# Shaping a nanobody to a sulfur carrier protein

How does a binder grip a surface that mixes exposed leucines, charges of both signs and a glycine-rich tail? It has to cover the greasy patches, pair the charges and satisfy bare backbone groups all at once. The target posing this problem is the molybdopterin synthase sulfur carrier subunit from Alphaproteobacteria, and the binder is a nanobody (VHH).

Target sequence: MATILFLGRLRESVGAGALTVTLPAGVRDTERLRDWLAAEHPALREPSVRIAVNAELHPRQTPLDDGDEIAFLPPVSGG

Starting nanobody: EVQLVESGGGVVQPGGSLRLSCAASGSILGDQDNAWYRQAPGKQRELVALISYDESTVSADSVKGRFTISRVNAKDTVYLQMNSLRPEDTALYYCYMQVYYGGKDLEYWGQGTLVTVSS

Co-folded model of the target and the binder:
């Protein structure tokens, strides 16, 4: 089981601030995770949406393990 | 306008503890996600810990088990409890807040509080 957080407006787009899921066998990196979730939640496909794994923001494909802490982050503007 | 003010930084010996505070002032309208970042001399700024609106947390592997982020909404204050401090934790620590309101995500940064861990 993995817990995936959705920050800011992504909470509204997904309808939840977190999802607890069993990752399919083929979903073992951030790019595949995005594609898998975007089938049900299209907003996650937007390139400006970033993924953090264990609090590290990765511009590239990053491997995932079931114990990893994952967050989807929307783009932000200065306040 | 939201302003963030950090406090609690200082000089501490290895193995020691510090508690950083981040007080928010002004009207916070909307859902907030909070974080602490740090920047050591000569390094890029990095996320240390994050607490979401729903109070779920994420921490960097380098601090997991040693640092704890928390939030007291009644005080509009976010904390970072730092235990078992190491010299590599020496950095300027920044409070961060992201607010979702009116279809927008806005970010706010504090000015930073210095933590020095030295023998």

Every structure and binding outcome here is computed, with nothing measured. Residues are numbered sequentially along each chain, without an antibody numbering scheme. Each step mutates the template, meaning the best nanobody so far, and is judged against it.

## Around the target's arginines and tail

Problem 1. Asp105 in CDR3 lies against the target's Gly8, Arg9, Pro74 and Val76, hydrogen-bonds to the Arg9 backbone and pairs backbones with Ser77. What does D105L do?

Solution. It is computed to be strongly unfavorable, and no reliable binding mode emerges. Leucine's side chain cannot accept a hydrogen bond, so it probably leaves the target backbone without a partner.

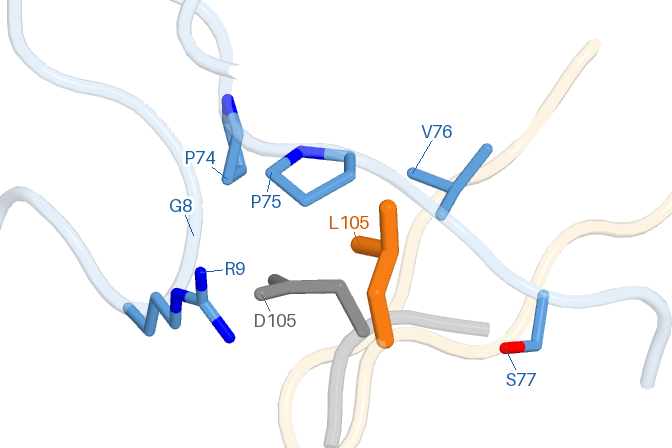
D105L laid onto the template's pose near target Gly8, Arg9, Pro74 and Val76, with the old side chain gray, the new one orange and target residues blue. Throughout, dashed lines are the polar contacts of just the one model drawn; some don't hold up in repeat predictions, and the text doesn't count them.

Problem 2. Asp33 in CDR1 touches target Leu7, hydrogen-bonds to the Gly8 backbone and forms a salt bridge with Arg11. How does D33S fare?

Solution. The mutation is computed to be highly unfavorable, leaving the complex uncertain. Serine is shorter and uncharged, and presumably cannot serve both backbone and arginine.

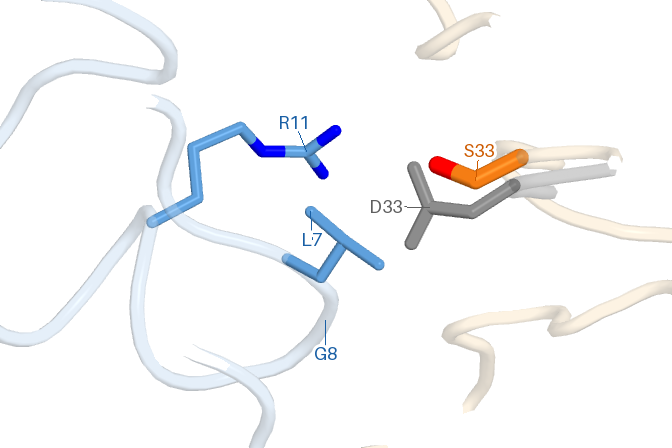
D33S beside target Leu7, Gly8 and Arg11.

Problem 3. Ser56 in CDR2 rests on target Leu5, while Glu107 in CDR3 touches Val76 and pairs backbones with Ser77 and Gly79. What follows from S56L+E107D?

Solution. The pair is computed to be favorable and enters the template. Leu56 offers Leu5 a larger nonpolar surface, and Asp107 sits against Ser77, hydrogen-bonding to its backbone. Target Val76 trades the binder's Gln98 and Asp105 for Tyr96 and Trp109, while Gln98 gains a bond to the Pro75 backbone. Either mutation, or both, could account for the gain.

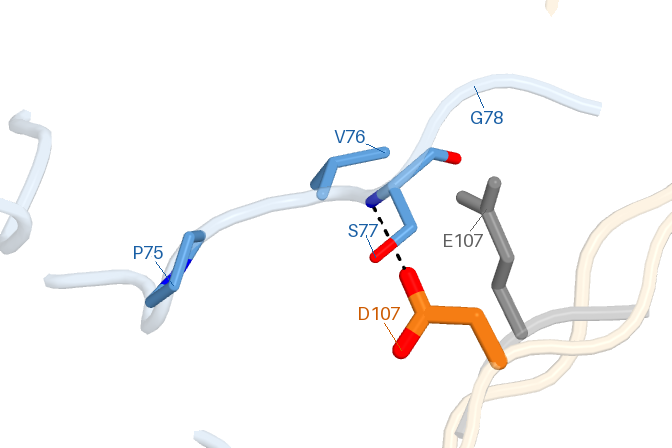
E107D along target Pro75, Val76, Ser77 and Gly78.

Problem 4. Leu50 in CDR2 meets target Leu7, and Tyr100 in CDR3 covers Gly8, Arg9 and Glu12. How does L50Y+Y100K compare?

Solution. The net effect is computed to be neutral, so the template stays. The binder shifts: Tyr50 reaches target Leu7, Leu73 and Pro74, and Lys100 forms a salt bridge with Glu12. Meanwhile, the binder's Asp31 loses its salt bridge to Arg11, and Asp33 leaves Leu7. Gains and losses may cancel.

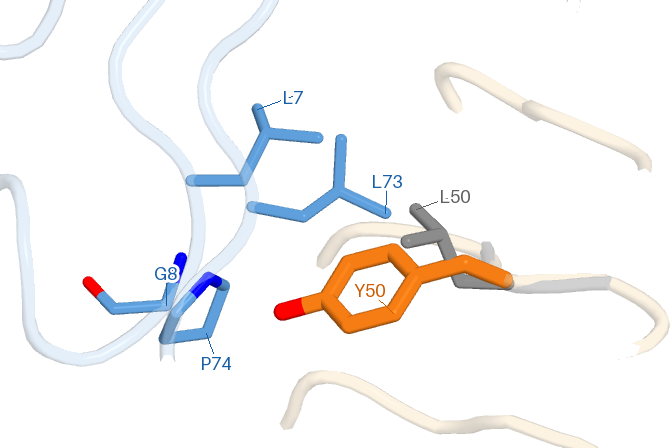
L50Y near target Leu7, Leu73 and Pro74, with the old binder laid onto the new pose.

## The strand edge at target Glu69

Problem 5. Ser59 in CDR2 hydrogen-bonds through its backbone to target Glu69. Does S59Y change anything?

Solution. It is computed to make little difference and is not kept. Tyr59 makes the same bond, which needs no side-chain atoms from the binder.

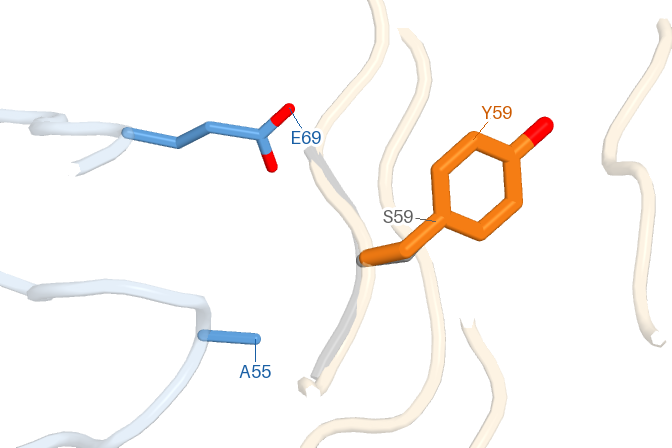
S59Y near target Ala55 and Glu69.

Problem 6. Ser59 still supplies that backbone bond to target Glu69. What about S59N?

Solution. This too is computed to be neutral, and serine remains. The bond persists, although the binder's Lys64 now touches Glu69 without a salt bridge. Side-chain identity seems secondary at position 59.

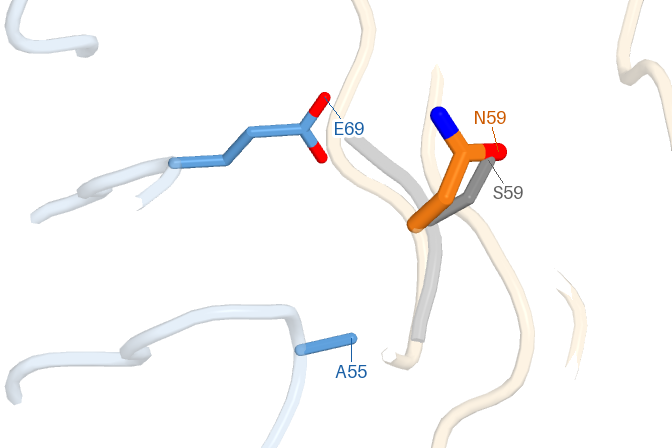
S59N near target Ala55 and Glu69.

## Where CDR1 and CDR3 meet the target

Problem 7. Tyr100 lies across target Gly8, Arg9 and Glu12. What is the effect of Y100E?

Solution. The swap is computed to be roughly neutral and is set aside. Glu100 still touches Gly8 and Arg9 but brings a like charge near Glu12, and the binder's Asp31 loses its bridge to Arg11. The contacts do not explain the absence of a penalty.

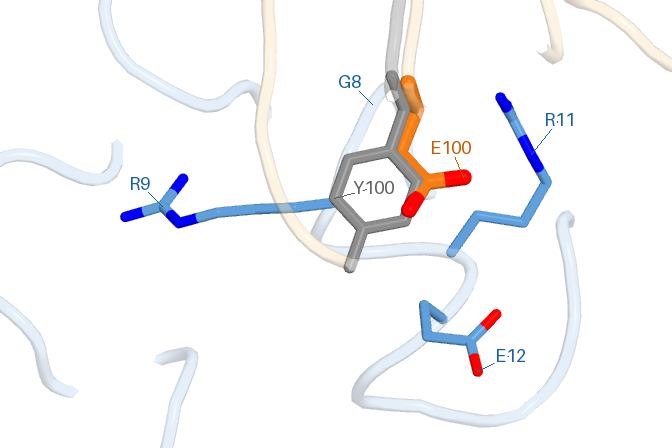
Y100E among target Gly8, Arg9, Arg11 and Glu12.

Problem 8. Tyr96 in CDR3 presses against target Val76. How does Y96R perform?

Solution. It is computed to be unfavorable, and tyrosine stays. Arg96 hardly reaches the valine, while the binder's Gln98 and Asp107 lose their bonds to the backbone of target Pro75 and Ser77. A flat ring probably seats the tail better than a flexible, charged chain.

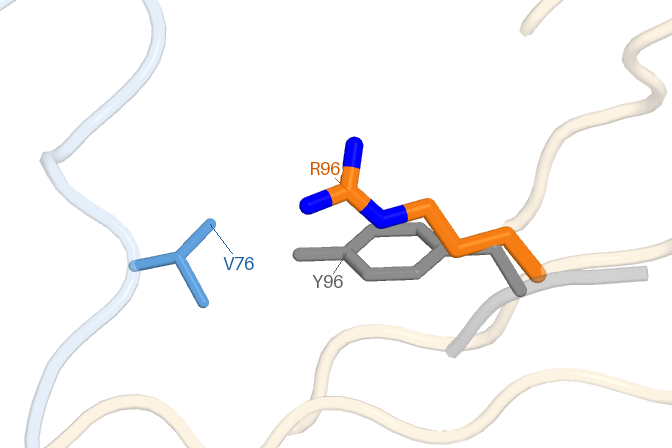
Y96R next to target Val76.

Problem 9. Asp33 engages target Leu7, the Gly8 backbone and Arg11. What happens with the similarly shaped amide of D33N?

Solution. The change is computed to be strongly unfavorable, with no dependable docked structure. Asparagine keeps the size and can still accept a hydrogen bond, so the result, like serine's, points to the negative charge.

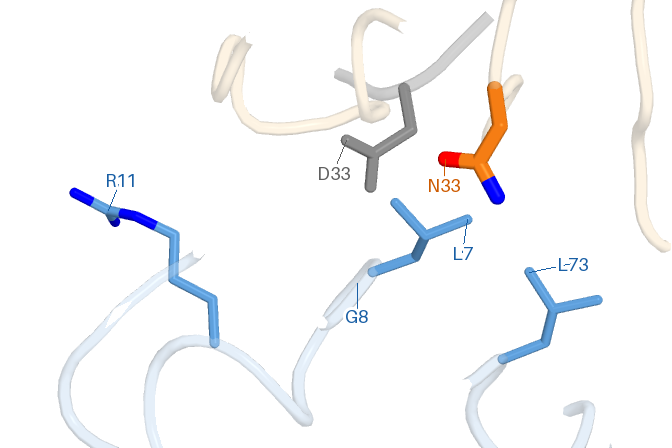
D33N with target Leu7, Gly8, Arg11 and Leu73.

## The CDR2 face

Problem 10. Val58 contacts target Asn54, Ala55 and Glu69. What does V58N bring?

Solution. It is computed to be favorable and joins the template. Asn58 touches only Glu69, while the binder's framework Asp61 gains a hydrogen bond to target Asn54. An amide may suit these polar surroundings better than valine does, even with less packing.

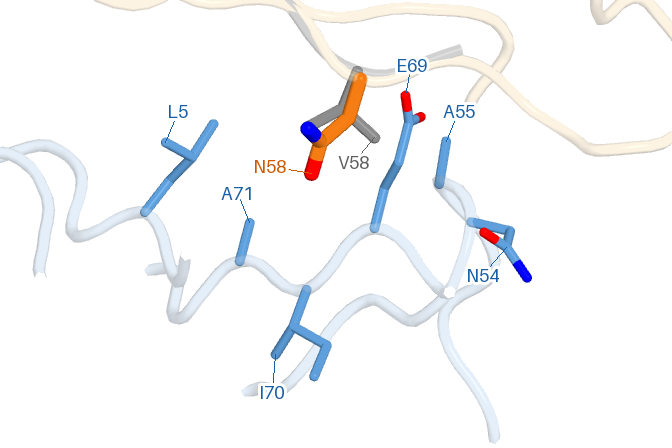
V58N near target Asn54, Ala55 and Glu69.

Problem 11. Tyr53 leans on target Arg11. What is the result of Y53N?

Solution. Computed binding is about unchanged, so the mutation is dropped. Asn53 only grazes Arg11, and the binder's Tyr100 picks up a hydrogen bond to Glu12. The ring's contact appears dispensable, or else the new bond offsets its loss.

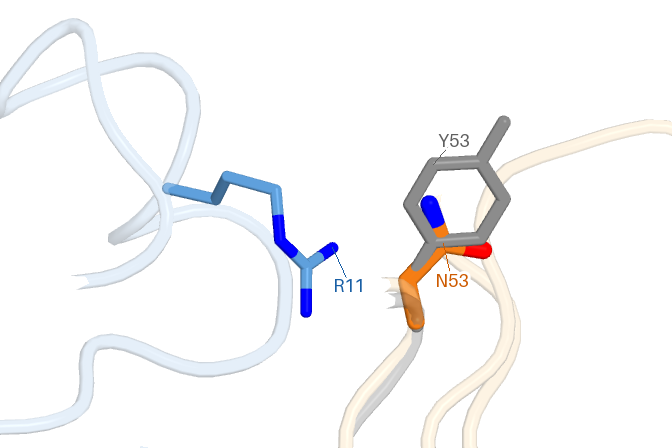
Y53N beside target Arg11.

Problem 12. Leu50 sits against target Leu7. How does L50V fare?

Solution. This small trim is computed to be very unfavorable. Val50 falls almost out of reach of Leu7, probably leaving a gap between nonpolar surfaces. That fits step 4, where the larger tyrosine keeps the contact and is tolerated alongside Y100K.

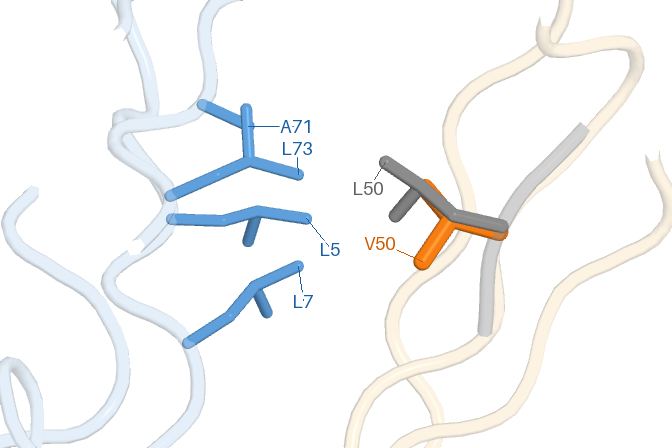
L50V facing target Leu5, Leu7, Ala71 and Leu73.

Problem 13. Thr57 makes only glancing contact with target Glu69. Does T57S matter?

Solution. It is computed to be neutral and is not adopted. Serine is just as remote, so the missing methyl group likely has little role in the interface.

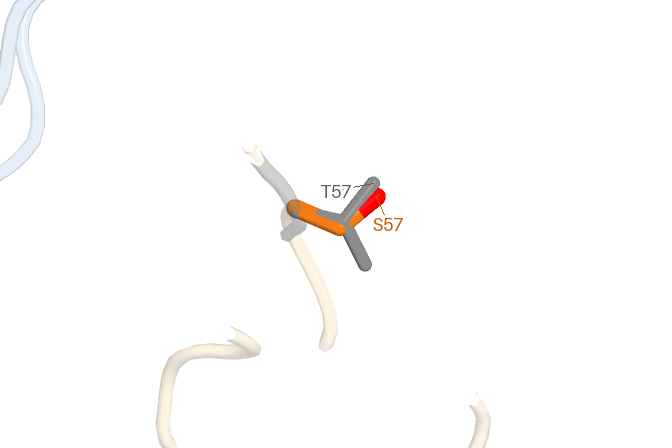
T57S, with no target residue close enough to draw.

Problem 14. Leu56 covers target Leu5. What does L56P do?

Solution. Proline is computed to be unfavorable, and leucine remains. Pro56 still touches Leu5, so the contacts alone do not explain the decline. Its compact ring may bury less surface or constrain the CDR2 backbone.

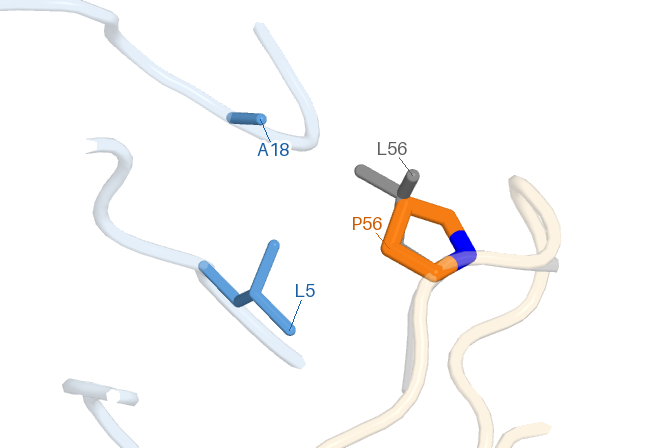
L56P near target Leu5 and Ala18.

Problem 15. The binder's Asp54 lies at the margin of contact with target Arg11 and Gly17. What comes of D54E?

Solution. The mutation is computed to be favorable and is carried forward. Glu54 lies against both residues and forms a salt bridge with Arg11, although the binder's Tyr53 leaves that arginine and Asp107 packs less against Ser77. One extra methylene apparently brings the charge within reach.

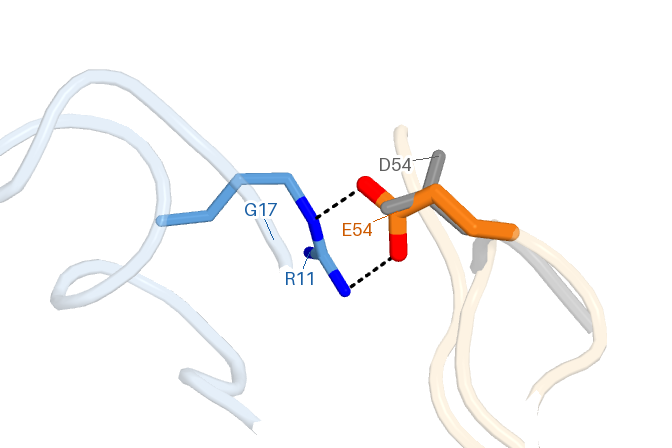
D54E beside target Arg11 and Gly17.

## Around target Leu7 and its neighbors

Problem 16. Gln98 in CDR3 hydrogen-bonds to the backbone of target Pro75. How does Q98L compare?

Solution. Q98L is computed to be favorable and becomes part of the template. Leu98 gives up the bond and nestles against target Leu7, Gly8 and Pro74, while the binder's Leu50 loses touch with Leu7. Covering this nonpolar patch seems worth more than the polar contact.

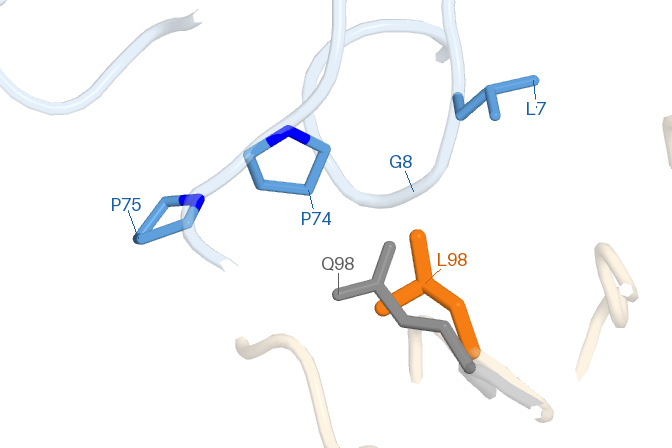
Q98L among target Leu7, Gly8, Pro74 and Pro75.

Problem 17. Asp33 borders target Leu7 while bonding to the Gly8 backbone and Arg11. What is the outcome of D33I?

Solution. Isoleucine is computed to be strongly unfavorable. It keeps the Leu7 contact but loses both polar interactions, and the binder's Leu98 comes off Leu7. The binder's Asp31 now bridges to Arg11 without rescuing the design, which suggests that the carboxylate's exact placement matters.

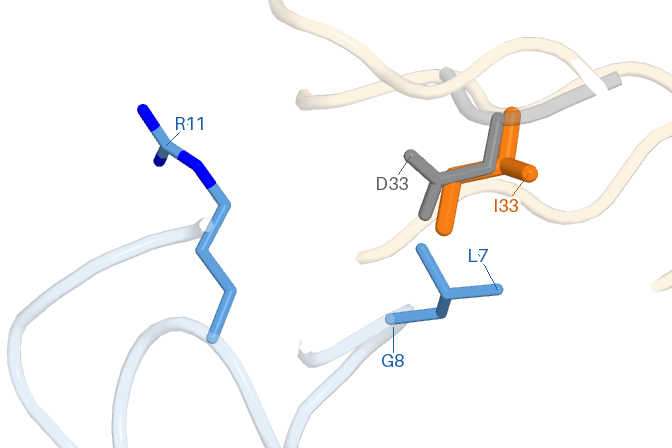
D33I with target Leu7, Gly8 and Arg11.

Problem 18. Asn58 rests on target Glu69. What does N58Q change?

Solution. The longer amide is computed to be about equal, so asparagine stays. Gln58 adds contact with target Leu5 and a hydrogen bond to the Ile70 backbone, but the binder's Asp61 and Lys64 lose their bonds to Asn54. The exchange appears to balance.

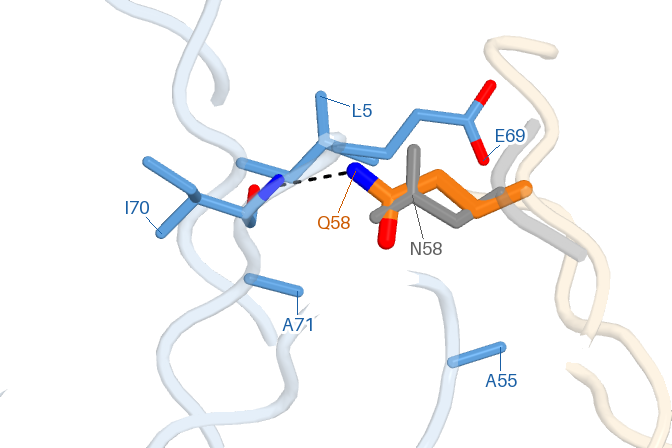
N58Q near target Leu5, Glu69 and Ile70.

Problem 19. Tyr100 spans target Gly8, Arg9 and Glu12. How does Y100F fare?

Solution. It is computed to be neutral, leaving the template as it is. Phe100 touches the same residues, so the hydroxyl seems to add little.

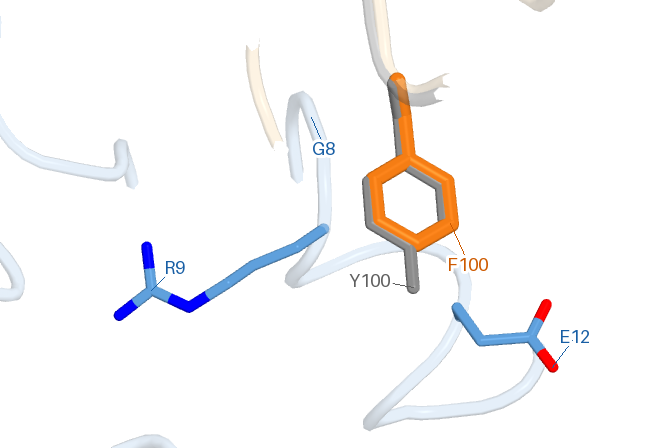
Y100F against target Gly8, Arg9 and Glu12.

## What the target wants

The best design carries D54E+S56L+V58N+Q98L+E107D. It is predicted to bind far better than the starting nanobody, with a confidently modelled interface.

Final nanobody: EVQLVESGGGVVQPGGSLRLSCAASGSILGDQDNAWYRQAPGKQRELVALISYEELTNSADSVKGRFTISRVNAKDTVYLQMNSLRPEDTALYYCYMLVYYGGKDLDYWGQGTLVTVSS

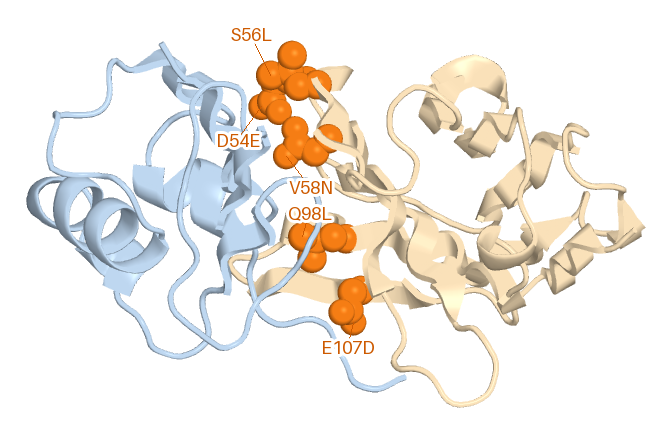
The whole final complex, with the target pale blue, the binder pale orange and side chains that differ from the start shown as orange spheres.

The predictions favor acidic side chains placed precisely around the target's arginines. The binder's Asp33 serves the Gly8 backbone and Arg11, Glu54 reaches Arg11 as well, and Asp105 engages both the backbone and the charge of Arg9.

They also favor nonpolar cover, with Leu98 over target Leu7 and Pro74, Leu56 on Leu5, and Tyr96 and Trp109 against Val76. Asp107 holds target Ser77, though its benefit is seen only together with Leu56. Near target Glu69 and Asn54, an amide at binder position 58 is preferred to valine, supported by the backbone of residue 59 and by Asp61 and Lys64.

Binder positions 53, 57, 59 and 100 tolerate the substitutions tried, without predicted gain. The computed results argue against removing the charge at 33, putting leucine at 105, shortening Leu50 to valine, or placing arginine at 96 or proline at 56.